Scientist: The target is the GcrA cell cycle regulator: MHRKTWKKWTQQEIERLEKMWPTTTTAELAQKFKRSEKAITKMAYLLQLGPKTAATDYMSLRALLNTILGYRSYGKMQTCISAGIPAVLMSMHNNRPVMMIRIDDFWKWAEKHQDLLDFSNFELNMLGAEPSWVPVKRRRDFRAKLEKVAC

The starting design is a 67-residue minibinder: QLDLSLSQLKQFMDDLKEDYDDSDIKLLAKVMKKVKNPEFKKLFRKFQKYMDKEIGINFEDYLDFFQ

Computed backbone of the complex, before any changes:
């Protein structure tokens, strides 16, 4: 029987994350801490670490889109790639290439392509601090869901 | 309703506490008349109480809007 085990963050892990956050990508943090990228991002939000100011944080494109949408969608990922989302292939552990994207670059691209992504399931600050347009987009998309239910 | 997330509904309600908007309040009230999930109804009742007591918004006035 599978039961989710919530692995507590030790104070040592928290201090390590705080030190590494500004200069280390979310994907690398996930590997080093042996935690999911979502877990890293959520802890960064809880600790109020803000955006990476010294270096642009990289995240796998799939993980980023799953965080925004709340589910996996290969079709949506392909749509974003076709629209020029600024992801790049990077060699990862075991040399398998993975599409990676800087979160700052994602925000800049996403502001111009808001119609491509549904933010109604996007939890607050799961990608760190949000540009000011993001809460507006989240509310608008959720409102659109409510309008469908109301009909 | 299948696509409504409880956590996102709570966030929408929390946003309204900070940034009141008549059209969003009316829409929310209309949706909650159709929703059957008891957890969504429980969340909405808490929100109604908060809005009435802390903000001064009475949802009875908004329910008449859908008539």
């Amino acid at each position: 029987m599978h039961r989710k085990t919530w692995k507590k963050w030790t104070q040592q892990e928290i201090e390590r994350l705080e030190k590494m956050w500004p200069t280390t990508t979310t994907a690398e943090l996930a590997q080093k801490f042996k935690r999911s990228e979502k877990a890293i991002t959520k802890m960064a939000y809880l600790l109020q670490l803000g955006p990476k100011t010294a270096a642009t944080d990289y995240m796998s494109l799939r993980a980023l889109l799953n965080t925004i949408l709340g589910y996996r969608s290969y079709g949506k990922m392909q749509t974003c790639i076709s629209a020029g989302i600024p992801a790049v292939l990077m060699s990862m552990h075991n040399n398998r290439p993975v599409m990676m994207i800087r979160i700052d670059d994602f925000w800049k691209w996403a502001e111009k392509h808001q119609d491509l992504l549904d933010f109604s399931n996007f939890e607050l600050n799961m990608l760190g601090a949000e540009p000011s347009w993001v809460p507006v987009k989240r509310r608008r998309d959720f409102r659109a869901k409510l309008e469908k239910v109301a009909c | 309703q299948l696509d409504l997330s409880l956590s996102q509904l709570k966030q929408f309600m929390d946003d309204l506490k900070e940034d009141y908007d008549d059209s969003d309040i009316k829409l929310l009230a209309k949706v909650m008349k159709k929703v059957k999930n008891p957890e969504f109804k429980k969340l909405f009742r808490k929100f109604q109480k908060y809005m009435d007591k802390e903000i001064g918004i009475n949802f009875e006035d908004y329910l008449d809007f859908f008539q």

Where does it sit?

Colleague: Mostly along the target's C-terminal helix. Binder residues Leu4, Leu9, Phe12, Leu27 and Val31 cover a nonpolar strip formed by the target's Phe142, Leu146, Val149 and Ala150. Asp19 pairs with the target's Arg139, and Asp24 with both Arg139 and Arg143. Here, residues numbered above 67 are the target's and the rest are the binder's. All structures are computed, and each outcome comes from comparing predicted interfaces, not from measurement.

Scientist: Round 1 is Q1Y+D19E+K30F+K34M. Gln1 has no steady contact, Asp19 pairs with Arg139, both lysines touch Ala150, and Lys34 hydrogen-bonds to the backbone of Ala150 and Cys151. What happens?

Colleague: The variant is predicted to bind far more weakly and cannot be placed reliably. Methionine cannot make lysine's side-chain hydrogen bonds, which may contribute.

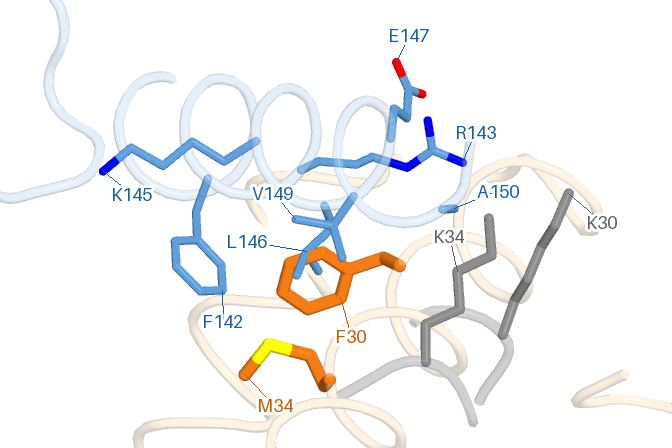
K34M and K30F overlaid on the earlier pose near Val149 and Ala150, with old side chains gray, new ones orange and target residues blue. In every panel, a dashed line is a polar contact in that particular model; a bond that most other predictions lack is treated as absent in the text.

Scientist: And L9K+L27N? Leu9 rests on Phe142, and Leu27 on Arg143, Leu146 and Glu147.

Colleague: This is expected to reduce affinity greatly. No dependable pose emerges, plausibly because polar side chains cover the nonpolar strip poorly.

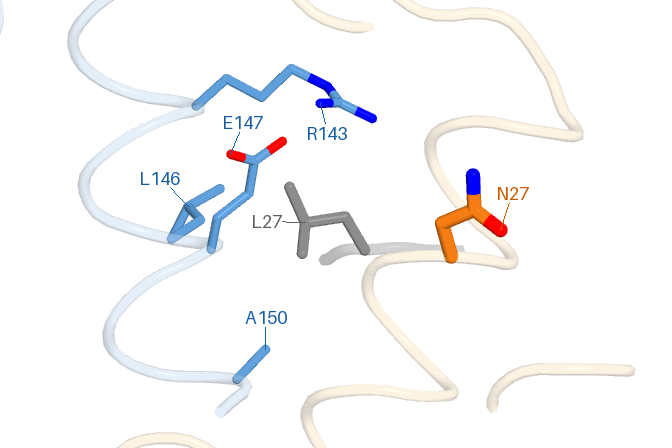
L27N overlaid on the earlier pose beside Arg143, Leu146 and Glu147.

Scientist: What about D3W+Q8V+L27Y+K34A? Asp3 has a backbone hydrogen bond to Lys145, Gln8 touches Asn121 and Phe142, Leu27 covers Leu146, and Lys34 holds the target's tail.

Colleague: Much weaker binding is predicted, with the placement uncertain. Lys34's hydrogen bonds are again removed, but any of these mutations could be responsible.

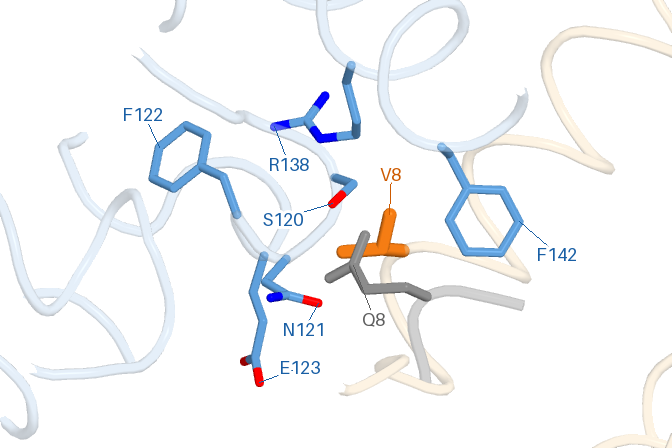
Q8V beside Asn121 and Phe142.

Scientist: Round 4 is S7K+Y20P, where neither original residue has a lasting contact with the target.

Colleague: The pair is expected to enhance affinity and becomes the running best. Lys7 forms a salt bridge with Glu123, on a target loop beside the helix. That is a plausible cause, although Pro20, which makes no steady contact, might help by stiffening a binder loop.

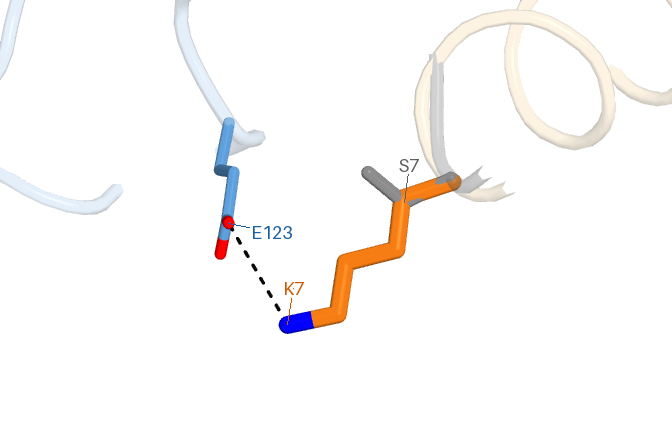
S7K beside Glu123.

Scientist: Then L2P+L4I+Q8G+V31A? Leu2 grazes Lys148 and Val149, while Leu4 and Val31 lie on the strip. Gln8 now also hydrogen-bonds to the backbone of Ser120 and Phe122.

Colleague: This design is predicted to bind more tightly, so all four carry forward. Pro2 meets Tyr71, Ile4 touches Phe142 and Lys145, Ala31 keeps valine's partners, and Gly8 makes little contact. Ser5 gains a hydrogen bond to Asn121, and Leu28 reaches Leu146. Smaller side chains may let the binder settle differently.

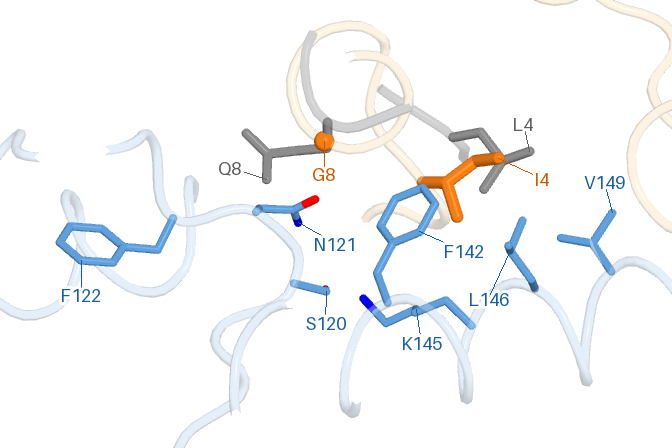
L4I and Q8G near Asn121, Phe142 and Lys145.

Scientist: How does I4V+L27M fare? Ile4 touches Phe142 and Lys145, and Leu27 spans Arg143, Leu146 and Glu147.

Colleague: Predicted affinity is about the same, and the running best stays. Both replacements keep those partners, suggesting that similar nonpolar side chains suffice. Ser23 gains a hydrogen bond to Arg143, while Ala31 loses Ala150.

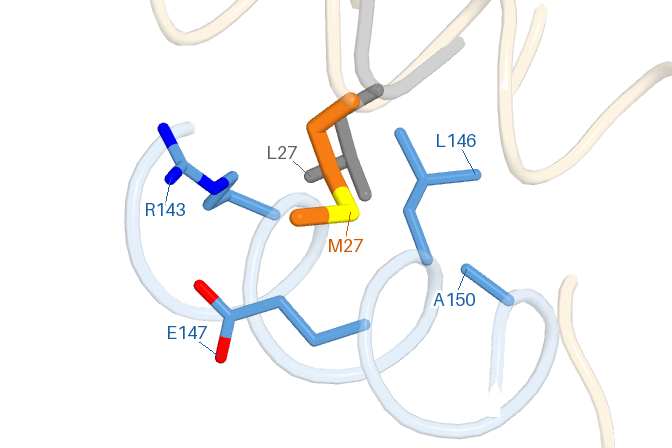
L27M beside Arg143, Leu146 and Glu147.

Scientist: Round 7 is D19W+L27S, changing an acid paired with Arg139 and that same leucine over Leu146.

Colleague: It is expected to reduce affinity sharply. Trp19 keeps the backbone hydrogen bond to Arg139 but loses the salt bridge. Ser27 hydrogen-bonds to Glu147 but gives up leucine's packing, and Lys30 and Ala31 leave Ala150. The new polar contact probably cannot repay those losses.

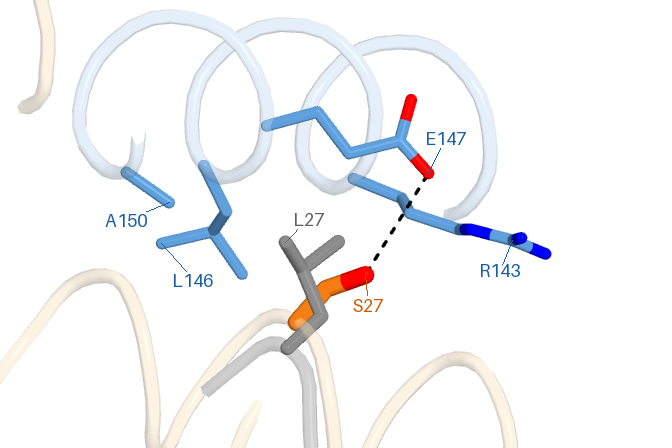
L27S beside Arg143, Leu146 and Glu147.

Scientist: And D15M+L27Y? Asp15 lies against Arg139, and Leu27 against Arg143, Leu146 and Glu147.

Colleague: Little change in affinity is expected, so neither is kept. Tyr27 retains Arg143 and Glu147 but loses Leu146. Met15 touches Arg138 and Arg139, and Asp3 pairs with Lys145 while nearing the like-charged Asp118. Gains and losses may cancel.

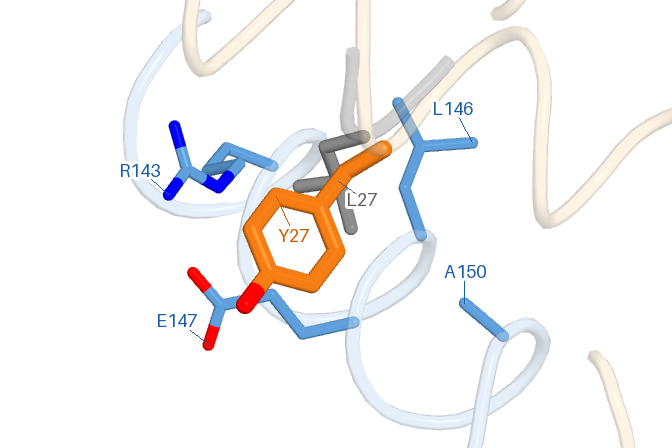
L27Y with Arg143, Leu146 and Glu147.

Scientist: Round 9 is K7S+L9Q+L16F+K30R. Lys7 pairs with Glu123, Leu9 sits on Phe142, Leu16 brushes Arg139, and Lys30 touches Ala150.

Colleague: The variant is predicted to bind much more weakly, with no trustworthy pose. Removing the salt bridge and putting a polar group by Phe142 are plausible causes, though neither is isolated.

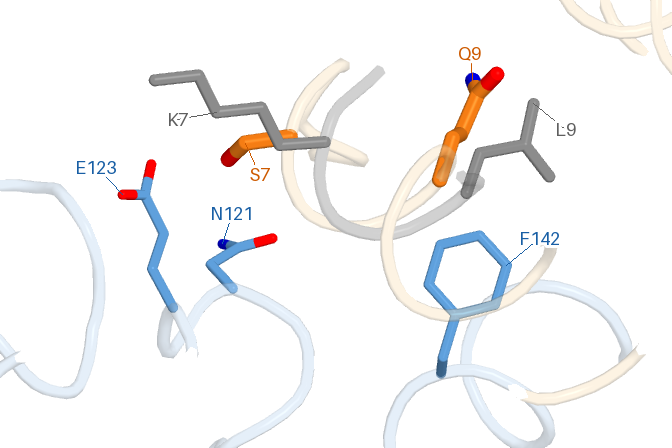
K7S and L9Q near Glu123 and Phe142.

Scientist: What of L28Q+K34W? Leu28 contacts Leu146, and Lys34 hydrogen-bonds to the backbone of Ala150 and Cys151.

Colleague: A large drop in affinity is expected. The binder's position is unresolved, but glutamine probably suits Leu146 poorly, and tryptophan lacks lysine's flexible, charged tip.

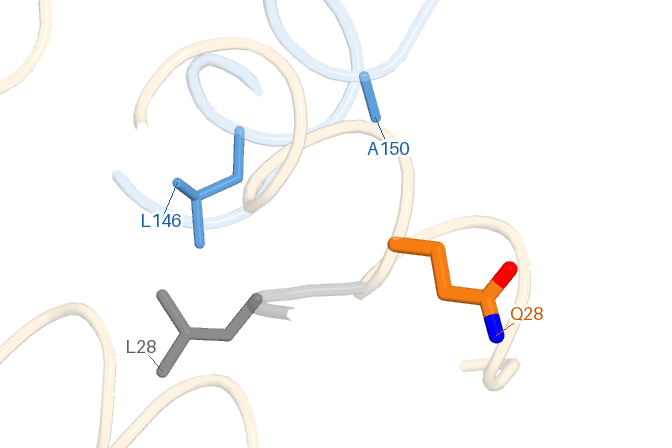
L28Q overlaid on the earlier pose near Leu146 and Ala150.

Scientist: Round 11 is D15S+V35I. Asp15 leans on Arg139, and Val35 only just reaches Val149.

Colleague: Together they are expected to enhance affinity, and both join the running best. Ser15 makes a backbone hydrogen bond to Arg139, and the larger Ile35 rests on Val149. Gln11 gains contacts with Phe122 and Glu123, and Pro2 with Lys148, though Ala31 loses Ala150. The benefit may be spread across the interface.

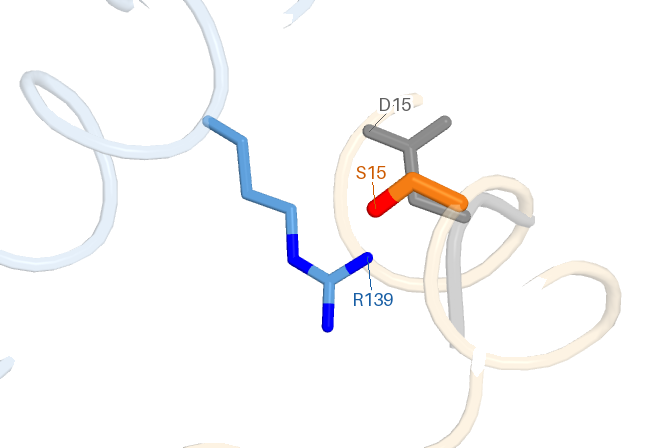
D15S beside Arg139.

Scientist: How about L9V+Q11N? Leu9 contacts Phe142, while Gln11 touches Glu123 and hydrogen-bonds to the backbone of Phe122 and Leu124.

Colleague: This one is predicted to bind more weakly. Val9 still meets Phe142, but Asn11 merely touches Leu124. The shorter amide probably cannot reach the loop's backbone, although valine's smaller surface could also matter.

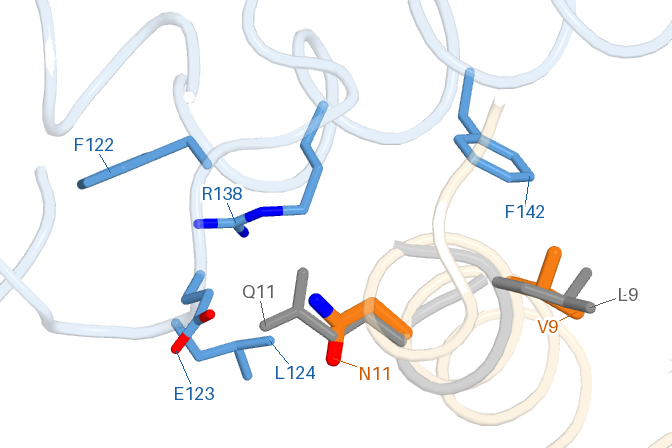
Q11N and L9V near Phe122, Leu124 and Phe142.

Scientist: Round 13 is D3Y+K7N+L27H+L28F. Asp3 has backbone hydrogen bonds to Asn121 and Lys145, Lys7 pairs with Glu123, and both leucines cover Leu146.

Colleague: These mutations are expected to reduce affinity greatly. Tyr3 keeps the bond to Lys145 and Phe28 stays on Leu146, but Asn7 has no salt bridge and His27 touches only Glu147. Lost charge pairing and thinner packing may both contribute.

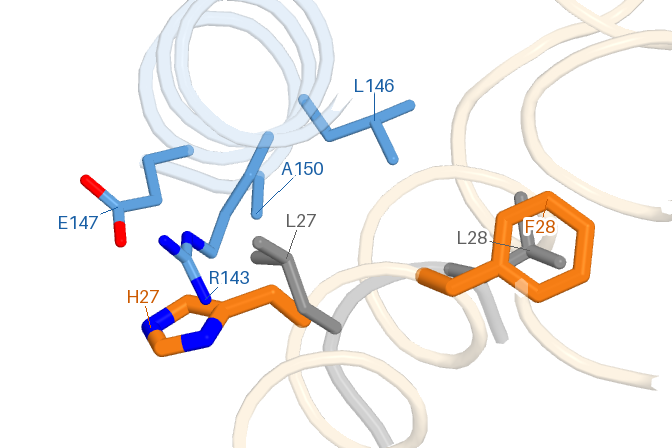
L27H and L28F near Leu146 and Glu147.

Scientist: And P2E+I4N+G8H+D24Q? Pro2 touches Lys148, Ile4 meets Phe142 and Lys145, Gly8 skims Ser120, Asn121 and Phe142, and Asp24 bridges Arg139 and Arg143.

Colleague: Far weaker binding is predicted, without a reliable arrangement to inspect. Neutralizing Asp24 and making position 4 polar are reasonable suspects.

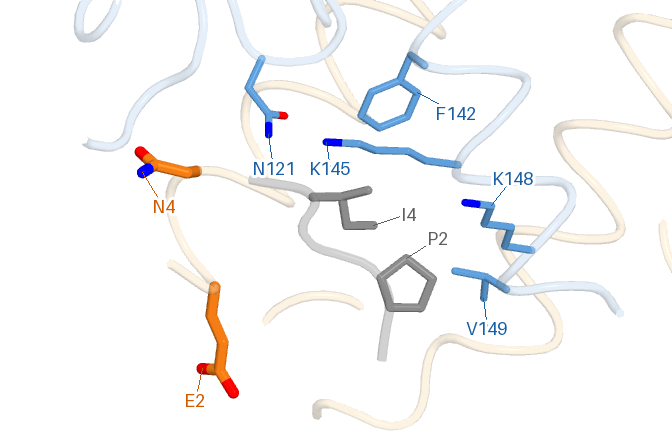
I4N and P2E overlaid on the earlier pose near Phe142, Lys145 and Lys148.

Scientist: Round 15 is S5T+D61P. Ser5 hydrogen-bonds to Asn121, and Asp61, in the binder's fourth helix, has no regular target partner.

Colleague: Affinity is expected to stay roughly level, leaving the running best in place. Thr5 still hydrogen-bonds to Asn121, presumably because it retains a hydroxyl, and Pro61 stays out of the interface.

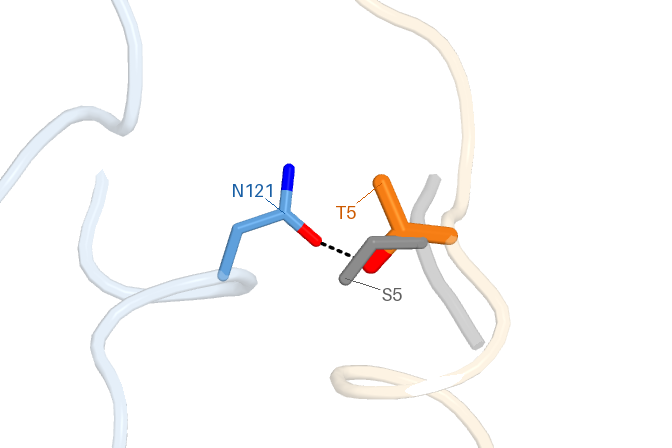
S5T beside Asn121.

Scientist: What does G8N+D24E do? Gly8 lightly contacts Ser120, Asn121 and Phe142, and Asp24 pairs with Arg139 and Arg143.

Colleague: The variant is predicted to bind about as tightly and is not adopted. Glu24 preserves both salt bridges, suggesting that charge matters more than length. Asn8 rests against Asn121 and Phe142, while Ser5 loses a hydrogen bond to Asn121.

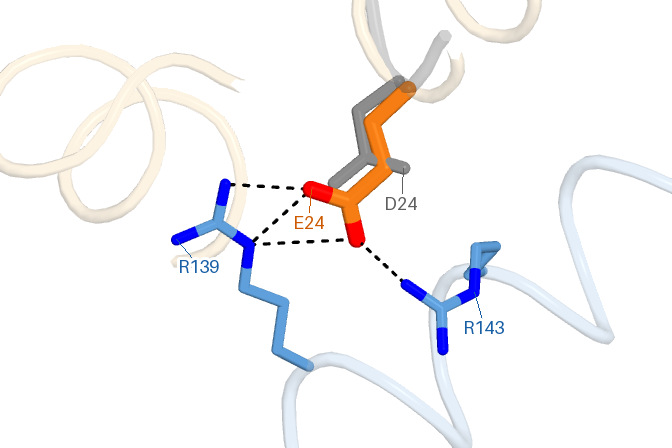
D24E beside Arg139 and Arg143.

Scientist: Round 17 is L16F+L27Y. Leu16 now rests on Arg139, and Leu27 still spans Arg143, Leu146 and Glu147.

Colleague: It is expected to reduce affinity steeply. Phe16 keeps Arg139, Tyr27 loses Leu146, and Pro2 leaves Lys148. L27Y made little difference alongside D15M in an earlier design, so Phe16's bulk or the changed surroundings may matter. The contacts alone do not explain so large a drop.

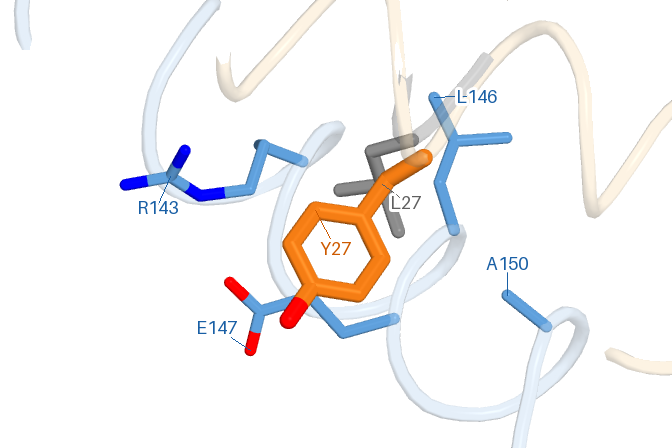
L27Y near Arg143, Leu146 and Glu147.

Scientist: And P2S+D24W? Pro2 lies on Lys148, and Asp24 pairs with Arg139 and Arg143.

Colleague: That design is predicted to bind far more weakly. Ser2 only grazes Val149, Trp24 touches both arginines without salt bridges, and Ser15 loses its hydrogen bond to Arg139. The missing negative charge is a likely cause, though P2S is not tested alone.

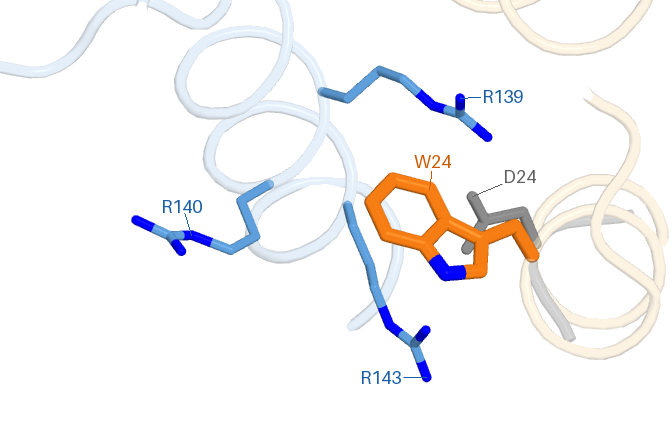
D24W beside Arg139, Arg140 and Arg143.

Scientist: Which design comes out best overall?

Colleague: The one from round 11, carrying L2P+L4I+S7K+Q8G+D15S+Y20P+V31A+V35I. Its interface is modelled with confidence, and it is predicted to bind far more tightly than the start.

Its sequence is: QPDISLKGLKQFMDSLKEDPDDSDIKLLAKAMKKIKNPEFKKLFRKFQKYMDKEIGINFEDYLDFFQ

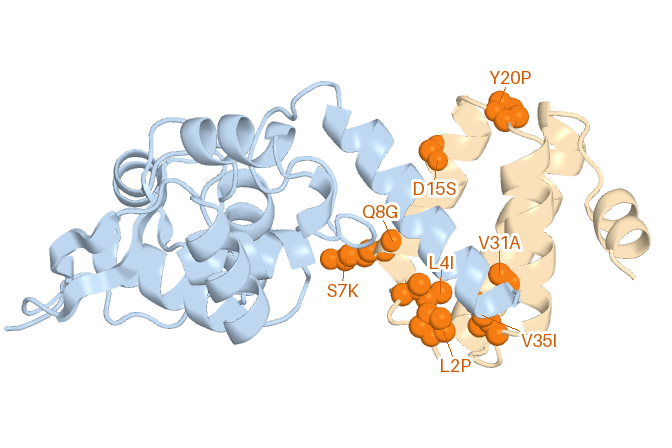
The whole final complex, with the target pale blue, the binder pale orange and side chains that differ from the start as orange spheres.

Scientist: So what does this target want from a binder?

Colleague: The predictions favor nonpolar cover from Phe142 to Val149, supplied by Ile4, Leu9, Phe12, Leu27, Leu28, Ala31 and Ile35, with valine tolerated at 4 and methionine at 27. They favor acids facing the arginines: Asp19 for Arg139, and aspartate or glutamate at 24 for Arg139 and Arg143. Along the target's loop, they favor a hydroxyl at 5 for Asn121, a positive charge at 7 for Glu123, and glutamine's reach at 11 for the backbone. Lys34 holds the target's tail.

Because the mutations come in groups, each preference is an inference. Still, the predictions argue against polar replacements at 4, 9, 27 and 28, phenylalanine at 16, shortening Gln11, and removing the charges at 7, 19, 24 and 34.